Biochemist: The target is F0F1 ATP synthase subunit epsilon from Actinomycetaceae: MLVEIVARSGPVWSGRADHVSVPSVNGAMGILPGHTPLMALLDAGPVEVRQGDGTVEVFDVDRGFVTVDSDHVYIVADGAGNGAARRGVAE

The starting binder is a nanobody: EVQLVESGGGLVQPGRSLTLSCAASGFTVSTNLMGWYRQAPGKQRELVAAIHGGLTVYIDSVKGRFTISRDNAKNSIYLQMNSLRPEDTALYYCAAIDRTPDFRLYWGQGTQVTVSS

All structures and binding outcomes here are computer predictions, not measurements.

Where does the L55V/D102N design land relative to the starting sequence?

Structural biologist: Below it in predicted binding. The binder's Leu55, in CDR2, rests against target Pro37, Leu38 and Met39, while its CDR3 Asp102 only grazes target Pro11. The shorter valine may not reach across that hydrophobic patch, but the design has no reliable pose, and either mutation could be responsible.

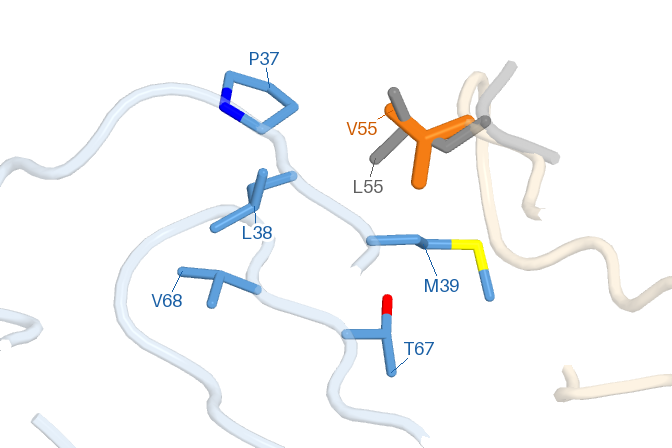
L55V near target Pro37, Leu38 and Met39, with the old side chain gray, the new one orange and target residues blue. These views use one predicted model apiece and draw its polar contacts as dashes; the text counts only contacts that most of the models share.

Biochemist: Does the L33G/A50D design lose affinity for the target?

Structural biologist: Yes, a large loss is predicted. The binder's Leu33 in CDR1 and Ala50 in CDR2 both touch target Phe65, and Leu33 also meets target Thr67. The new pose is uncertain, but glycine removes a hydrophobic side chain and aspartate would put a charge against an aromatic ring, both plausibly costly.

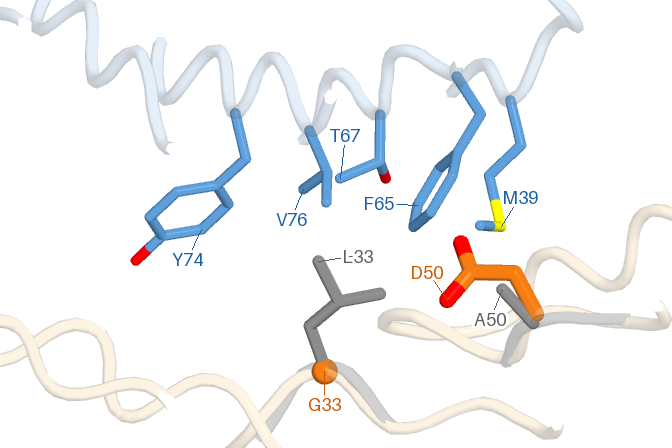
L33G/A50D overlaid on the earlier pose, near target Phe65 and Thr67.

Biochemist: Should I expect L33Y/I59T to leave binding intact, or change it?

Structural biologist: Expect a change for the worse. Tyrosine may be too bulky for the space Leu33 occupies beside target Phe65 and Thr67. Threonine also replaces the binder's Ile59, which brushes target Leu41 from CDR2. With two mutations and no dependable structure, crowding is only a guess.

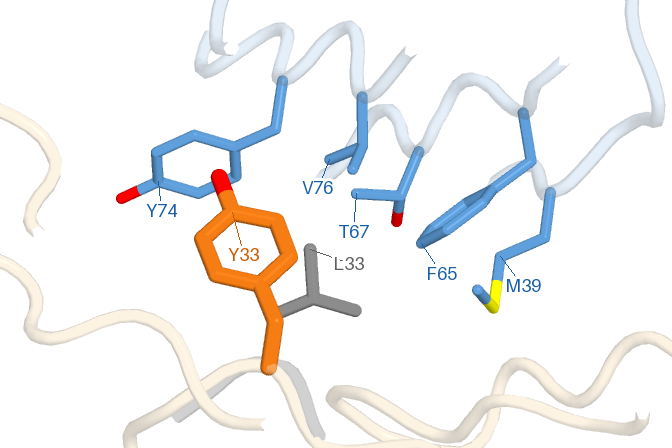
L33Y overlaid on the earlier pose, near target Phe65, Thr67 and Tyr74.

Biochemist: How would H52F/F103Y change the binder's engagement with the target?

Structural biologist: It weakens predicted engagement. The binder's His52, in CDR2, nestles among target Met39, Thr67 and Tyr74 and hydrogen-bonds to Thr67. Phenylalanine keeps a ring but cannot form that bond, which may explain the loss. In CDR3, Phe103 lies against target Glu4; the design cannot be placed well enough to say what an added hydroxyl does there.

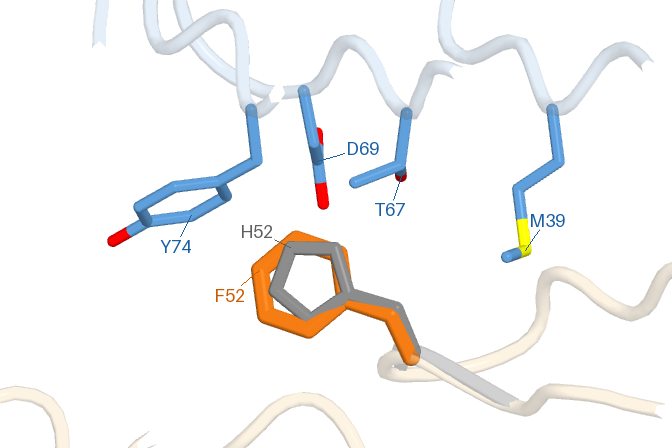
H52F overlaid on the earlier pose, near target Met39, Thr67 and Tyr74.

Biochemist: Explain what T56L/V57Y does to binding.

Structural biologist: It severely impairs predicted binding. In the binder's CDR2, Thr56 merely skims target Met39, whereas Val57 fits against target Met39, Ala40, Leu41 and Phe65. No clear pose emerges, but I suspect that a site accommodating a compact valine has too little room for tyrosine.

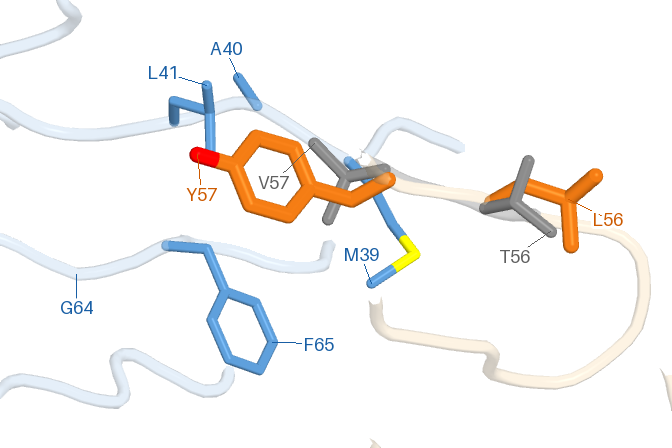
T56L/V57Y overlaid on the earlier pose, near target Met39, Ala40, Leu41 and Phe65.

Biochemist: Where does L55W/I59Y land relative to the starting sequence?

Structural biologist: Far below it, by prediction. Large aromatics replace the binder's leucine on target Pro37, Leu38 and Met39 and its isoleucine at the edge of target Leu41. Their placement is unresolved. Since the designs with valine and tryptophan at position 55 both fall back, that patch may favor leucine's shape, though each carries a second mutation.

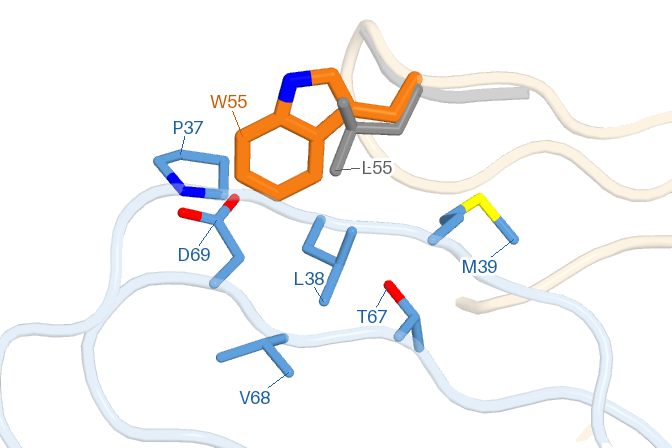
L55W overlaid on the earlier pose, near target Pro37, Leu38 and Met39.

Biochemist: Does the L33P/I97L design lose affinity?

Structural biologist: No, it gains a great deal of predicted affinity and becomes the parent sequence, the one further mutations build on. The binder's Pro33 keeps the contact with target Thr67 and trades Phe65 for Tyr74. In CDR3, Ile97 lies on target Val76, whereas Leu97 reaches target Val6 and Tyr74. The binder's Arg99 also gains a salt bridge to target Glu4.

Both new side chains meet the same tyrosine, so better nonpolar packing around its ring is a reasonable explanation, and proline may also stiffen CDR1. The credit belongs to the pair.

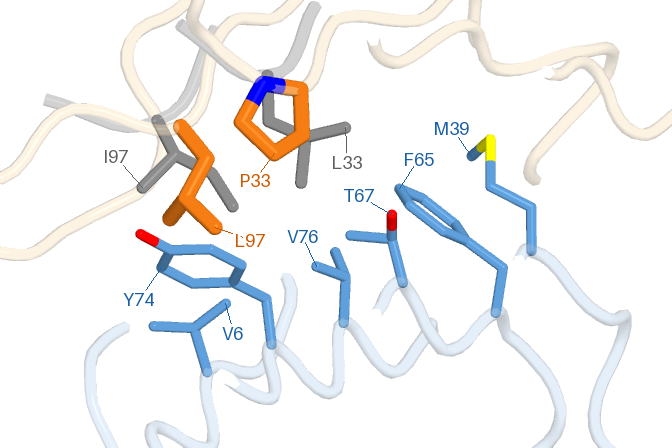
L33P/I97L near target Val6, Thr67, Tyr74 and Val76.

Biochemist: Should I expect H52Y/F103R to leave binding intact, or change it?

Structural biologist: Expect it to become much worse. In the parent sequence, Phe103 touches target Glu4, Val6 and Tyr74. Arginine could in principle pair with the glutamate, but it gives up the aromatic ring. Tyrosine at binder position 52 is probably too long to reproduce histidine's bond to target Thr67. There is no trustworthy pose to settle either point.

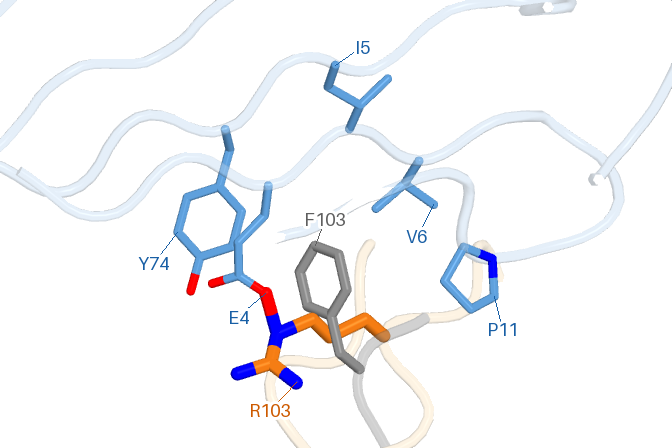
F103R near target Glu4, Val6 and Tyr74.

Biochemist: How would H52F/I59A change engagement?

Structural biologist: It sharply weakens computed engagement, leaving the binder's placement uncertain. Phenylalanine again lacks the ring nitrogens that let His52 bond to target Thr67, while alanine trims a side chain that only just reaches target Leu41. The parent's contacts make the histidine the likelier loss to matter.

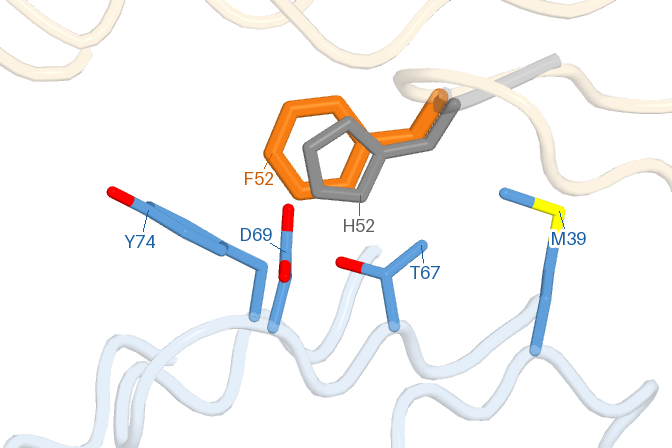
H52F near target Met39, Thr67 and Tyr74.

Biochemist: Where does Y58D/I59E land relative to the parent sequence?

Structural biologist: Below it in predicted binding. Both CDR2 positions touch target Leu41 lightly before and after, and the new Asp58 also grazes target Arg63. Two carboxylates beside a leucine may be unfavorable, but the binder adopts a different pose, so these faint contacts explain little.

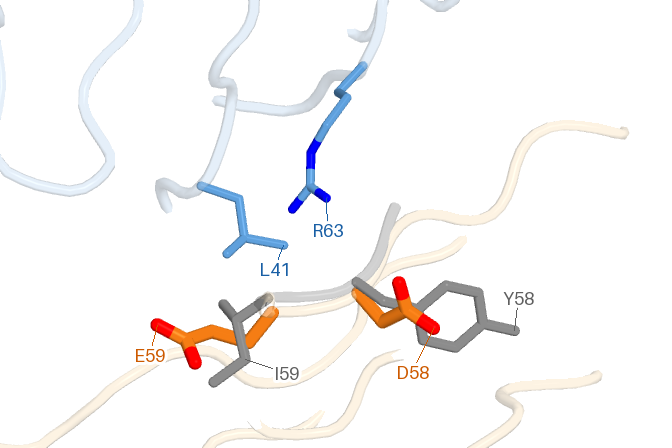
Y58D/I59E near target Leu41 and Arg63, with the old binder overlaid on the new pose.

Biochemist: Does the H52F/D98S design lose affinity?

Structural biologist: Yes, predicted affinity drops steeply. The binder's Phe52 still touches target Met39 and Thr67, but both the hydrogen bond to Thr67 and the contact with Tyr74 disappear. Position 98 in CDR3 has no stable target contact as either aspartate or serine. That points toward the histidine, although an effect of serine on the loop remains possible.

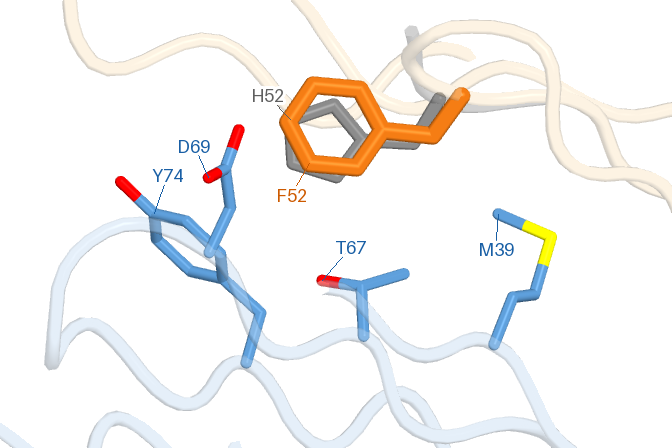
H52F beside target Met39, Thr67, Asp69 and Tyr74.

Biochemist: Should I expect H52Q/Y58D to preserve binding, or change it?

Structural biologist: Expect a large change for the worse. Glutamine can form hydrogen bonds, but it is more flexible than histidine and has no ring to set among target Met39, Thr67 and Tyr74. Polarity alone may therefore be insufficient. That is tentative, because the pose is unresolved and Y58D, near target Leu41, also appears in another unfavorable design.

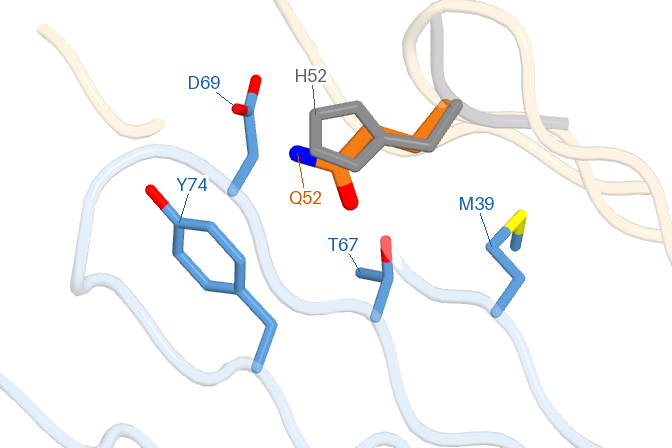
H52Q overlaid on the earlier pose, near target Met39, Thr67 and Tyr74.

Biochemist: How would T56S/F103Y change engagement?

Structural biologist: It strengthens predicted engagement, and both mutations join the parent sequence. The binder's Ser56 skims target Met39 just as threonine does. Its Tyr103 keeps target Glu4 and Tyr74 but leaves Val6. Elsewhere in CDR3, Asp102 and Arg104 settle against target Pro11, while Arg99 loses its salt bridge to target Glu4 and its hydrogen bond to target Tyr74.

The loop may simply sit better overall. F103Y also appears in the weaker H52F/F103Y design, where losing histidine could have masked a benefit, though the parent differs too.

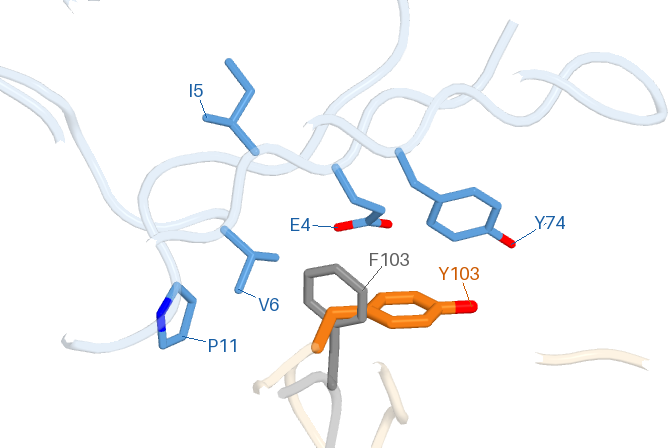
F103Y near target Glu4, Val6, Pro11 and Tyr74.

Biochemist: Explain what D98V/D102S does to binding.

Structural biologist: It enhances modelled binding, so this design becomes the parent sequence. The contacts do not explain why: binder position 98 still has no persistent partner, and Ser102 touches target Pro11 more lightly than Asp102 does. Removing two negative charges from a loop that binds near target Glu4 might reduce repulsion.

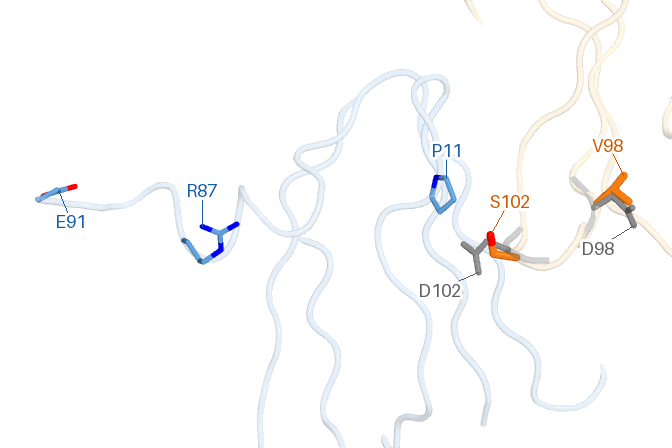
D98V/D102S with target Pro11, Arg87 and Glu91.

Biochemist: Where does I59A/Y103R land relative to the parent sequence?

Structural biologist: Below it, according to the prediction. The binder's Arg103 retains tyrosine's contacts with target Glu4 and Tyr74, adding a salt bridge to the first and a hydrogen bond to the second. Its Arg99 also pairs with Glu4, its Ser102 closes onto target Pro11, and Ala59, like isoleucine, brushes target Leu41.

Those gains do not account for a decline. Stripping water from the charged groups may cost more than pairing them returns, or Ile59 may matter more than its light contact suggests.

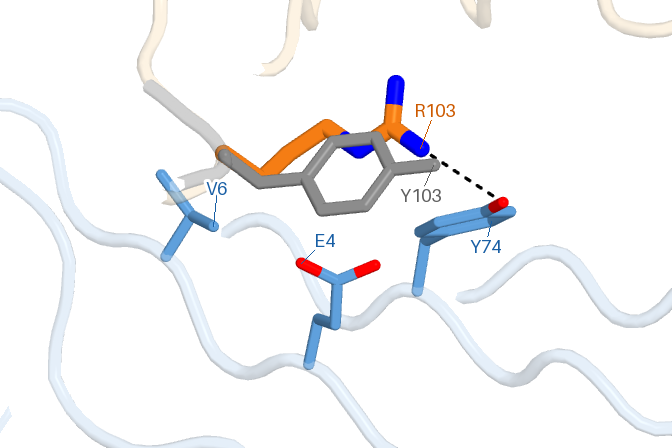
Y103R near target Glu4, Val6 and Tyr74.

Biochemist: Does the H52L/Y103F design lose affinity?

Structural biologist: Yes, the computed loss is large. The binder's Leu52 touches only target Thr67, giving up histidine's hydrogen bond and its contacts with Met39 and Tyr74. Binder Pro33 loses Thr67 as well. Phe103 keeps tyrosine's partners, target Glu4 and Tyr74, so the damage appears to center on position 52.

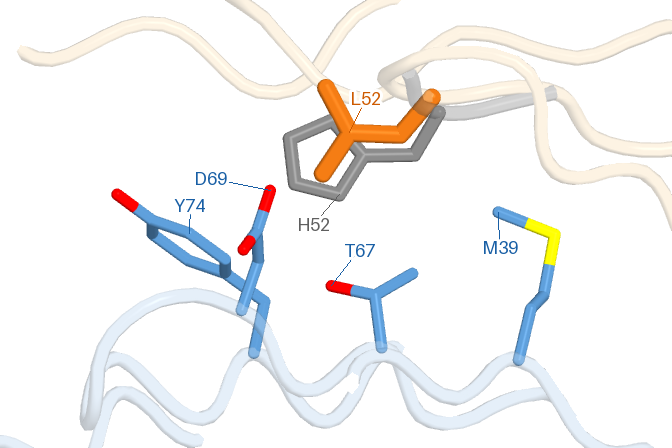
H52L near target Met39, Thr67 and Tyr74.

Biochemist: Should I expect V57M/Y103H to leave binding intact, or change it?

Structural biologist: Expect it to be far weaker. The binder's Met57 keeps valine's contacts with target Met39, Ala40 and Leu41 and adds Phe65, which valine no longer reaches in this parent. Binder His103 stays on target Glu4 and Tyr74 and hydrogen-bonds to Glu4, with which binder Arg99 forms a salt bridge. The contacts offer no clear cause. Methionine may fit only with strain, consistent with the poor result for tyrosine at 57, but His103 could contribute.

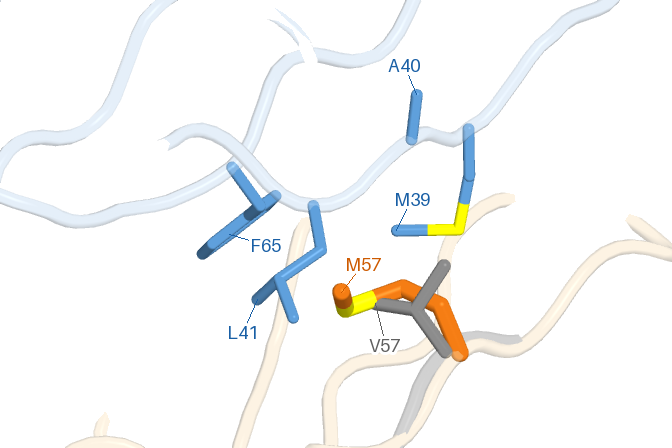
V57M near target Met39, Ala40, Leu41 and Phe65.

Biochemist: Which design ranks highest overall?

Structural biologist: The one carrying L33P/T56S/I97L/D98V/D102S/F103Y. Its predicted binding is far better than the starting sequence's, and its interface is modelled with confidence.

Its sequence is: EVQLVESGGGLVQPGRSLTLSCAASGFTVSTNPMGWYRQAPGKQRELVAAIHGGLSVYIDSVKGRFTISRDNAKNSIYLQMNSLRPEDTALYYCAALVRTPSYRLYWGQGTQVTVSS

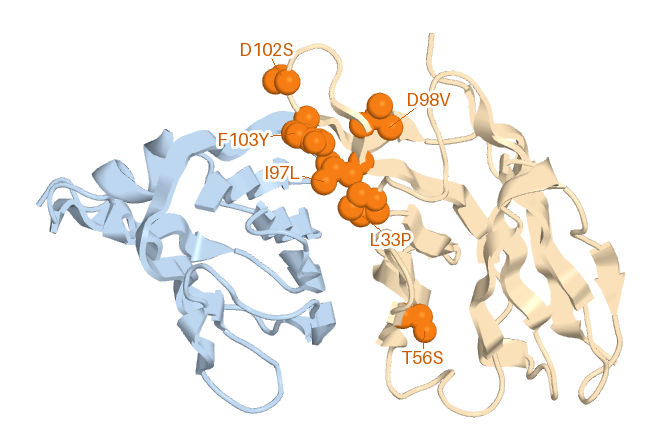
The whole final complex, with the target pale blue, the binder pale orange and side chains that differ from the start as orange spheres.

Biochemist: What does this target want from a binder?

Structural biologist: The predictions favor histidine at binder position 52, hydrogen-bonded to target Thr67 and lying against Met39 and Tyr74. Nearby they favor modest aliphatic side chains, Leu55 and Val57, along the target stretch from Pro37 to Leu41, with the binder's small Ala50 and framework Leu47 on target Phe65.

Around target Tyr74, they favor the binder's Pro33 and Leu97 together, plus an aromatic at 103, best as tyrosine alongside Ser56. They also prefer the uncharged pair Val98 and Ser102 to two aspartates in CDR3. The binder completes the interface with Arg104 on target Pro11, Leu105 on target Val76, and Arg45 and Trp107 on target Arg8, though no mutation tests those positions.

The predictions disfavor designs that replace His52, resize Leu55, enlarge Val57, put glycine or tyrosine at 33, bring acids to 50, 58 or 59, or put arginine or histidine at 103. Every mutation comes paired with another, so each preference is an inference, but on this surface a close fit appears to count for more than extra salt bridges.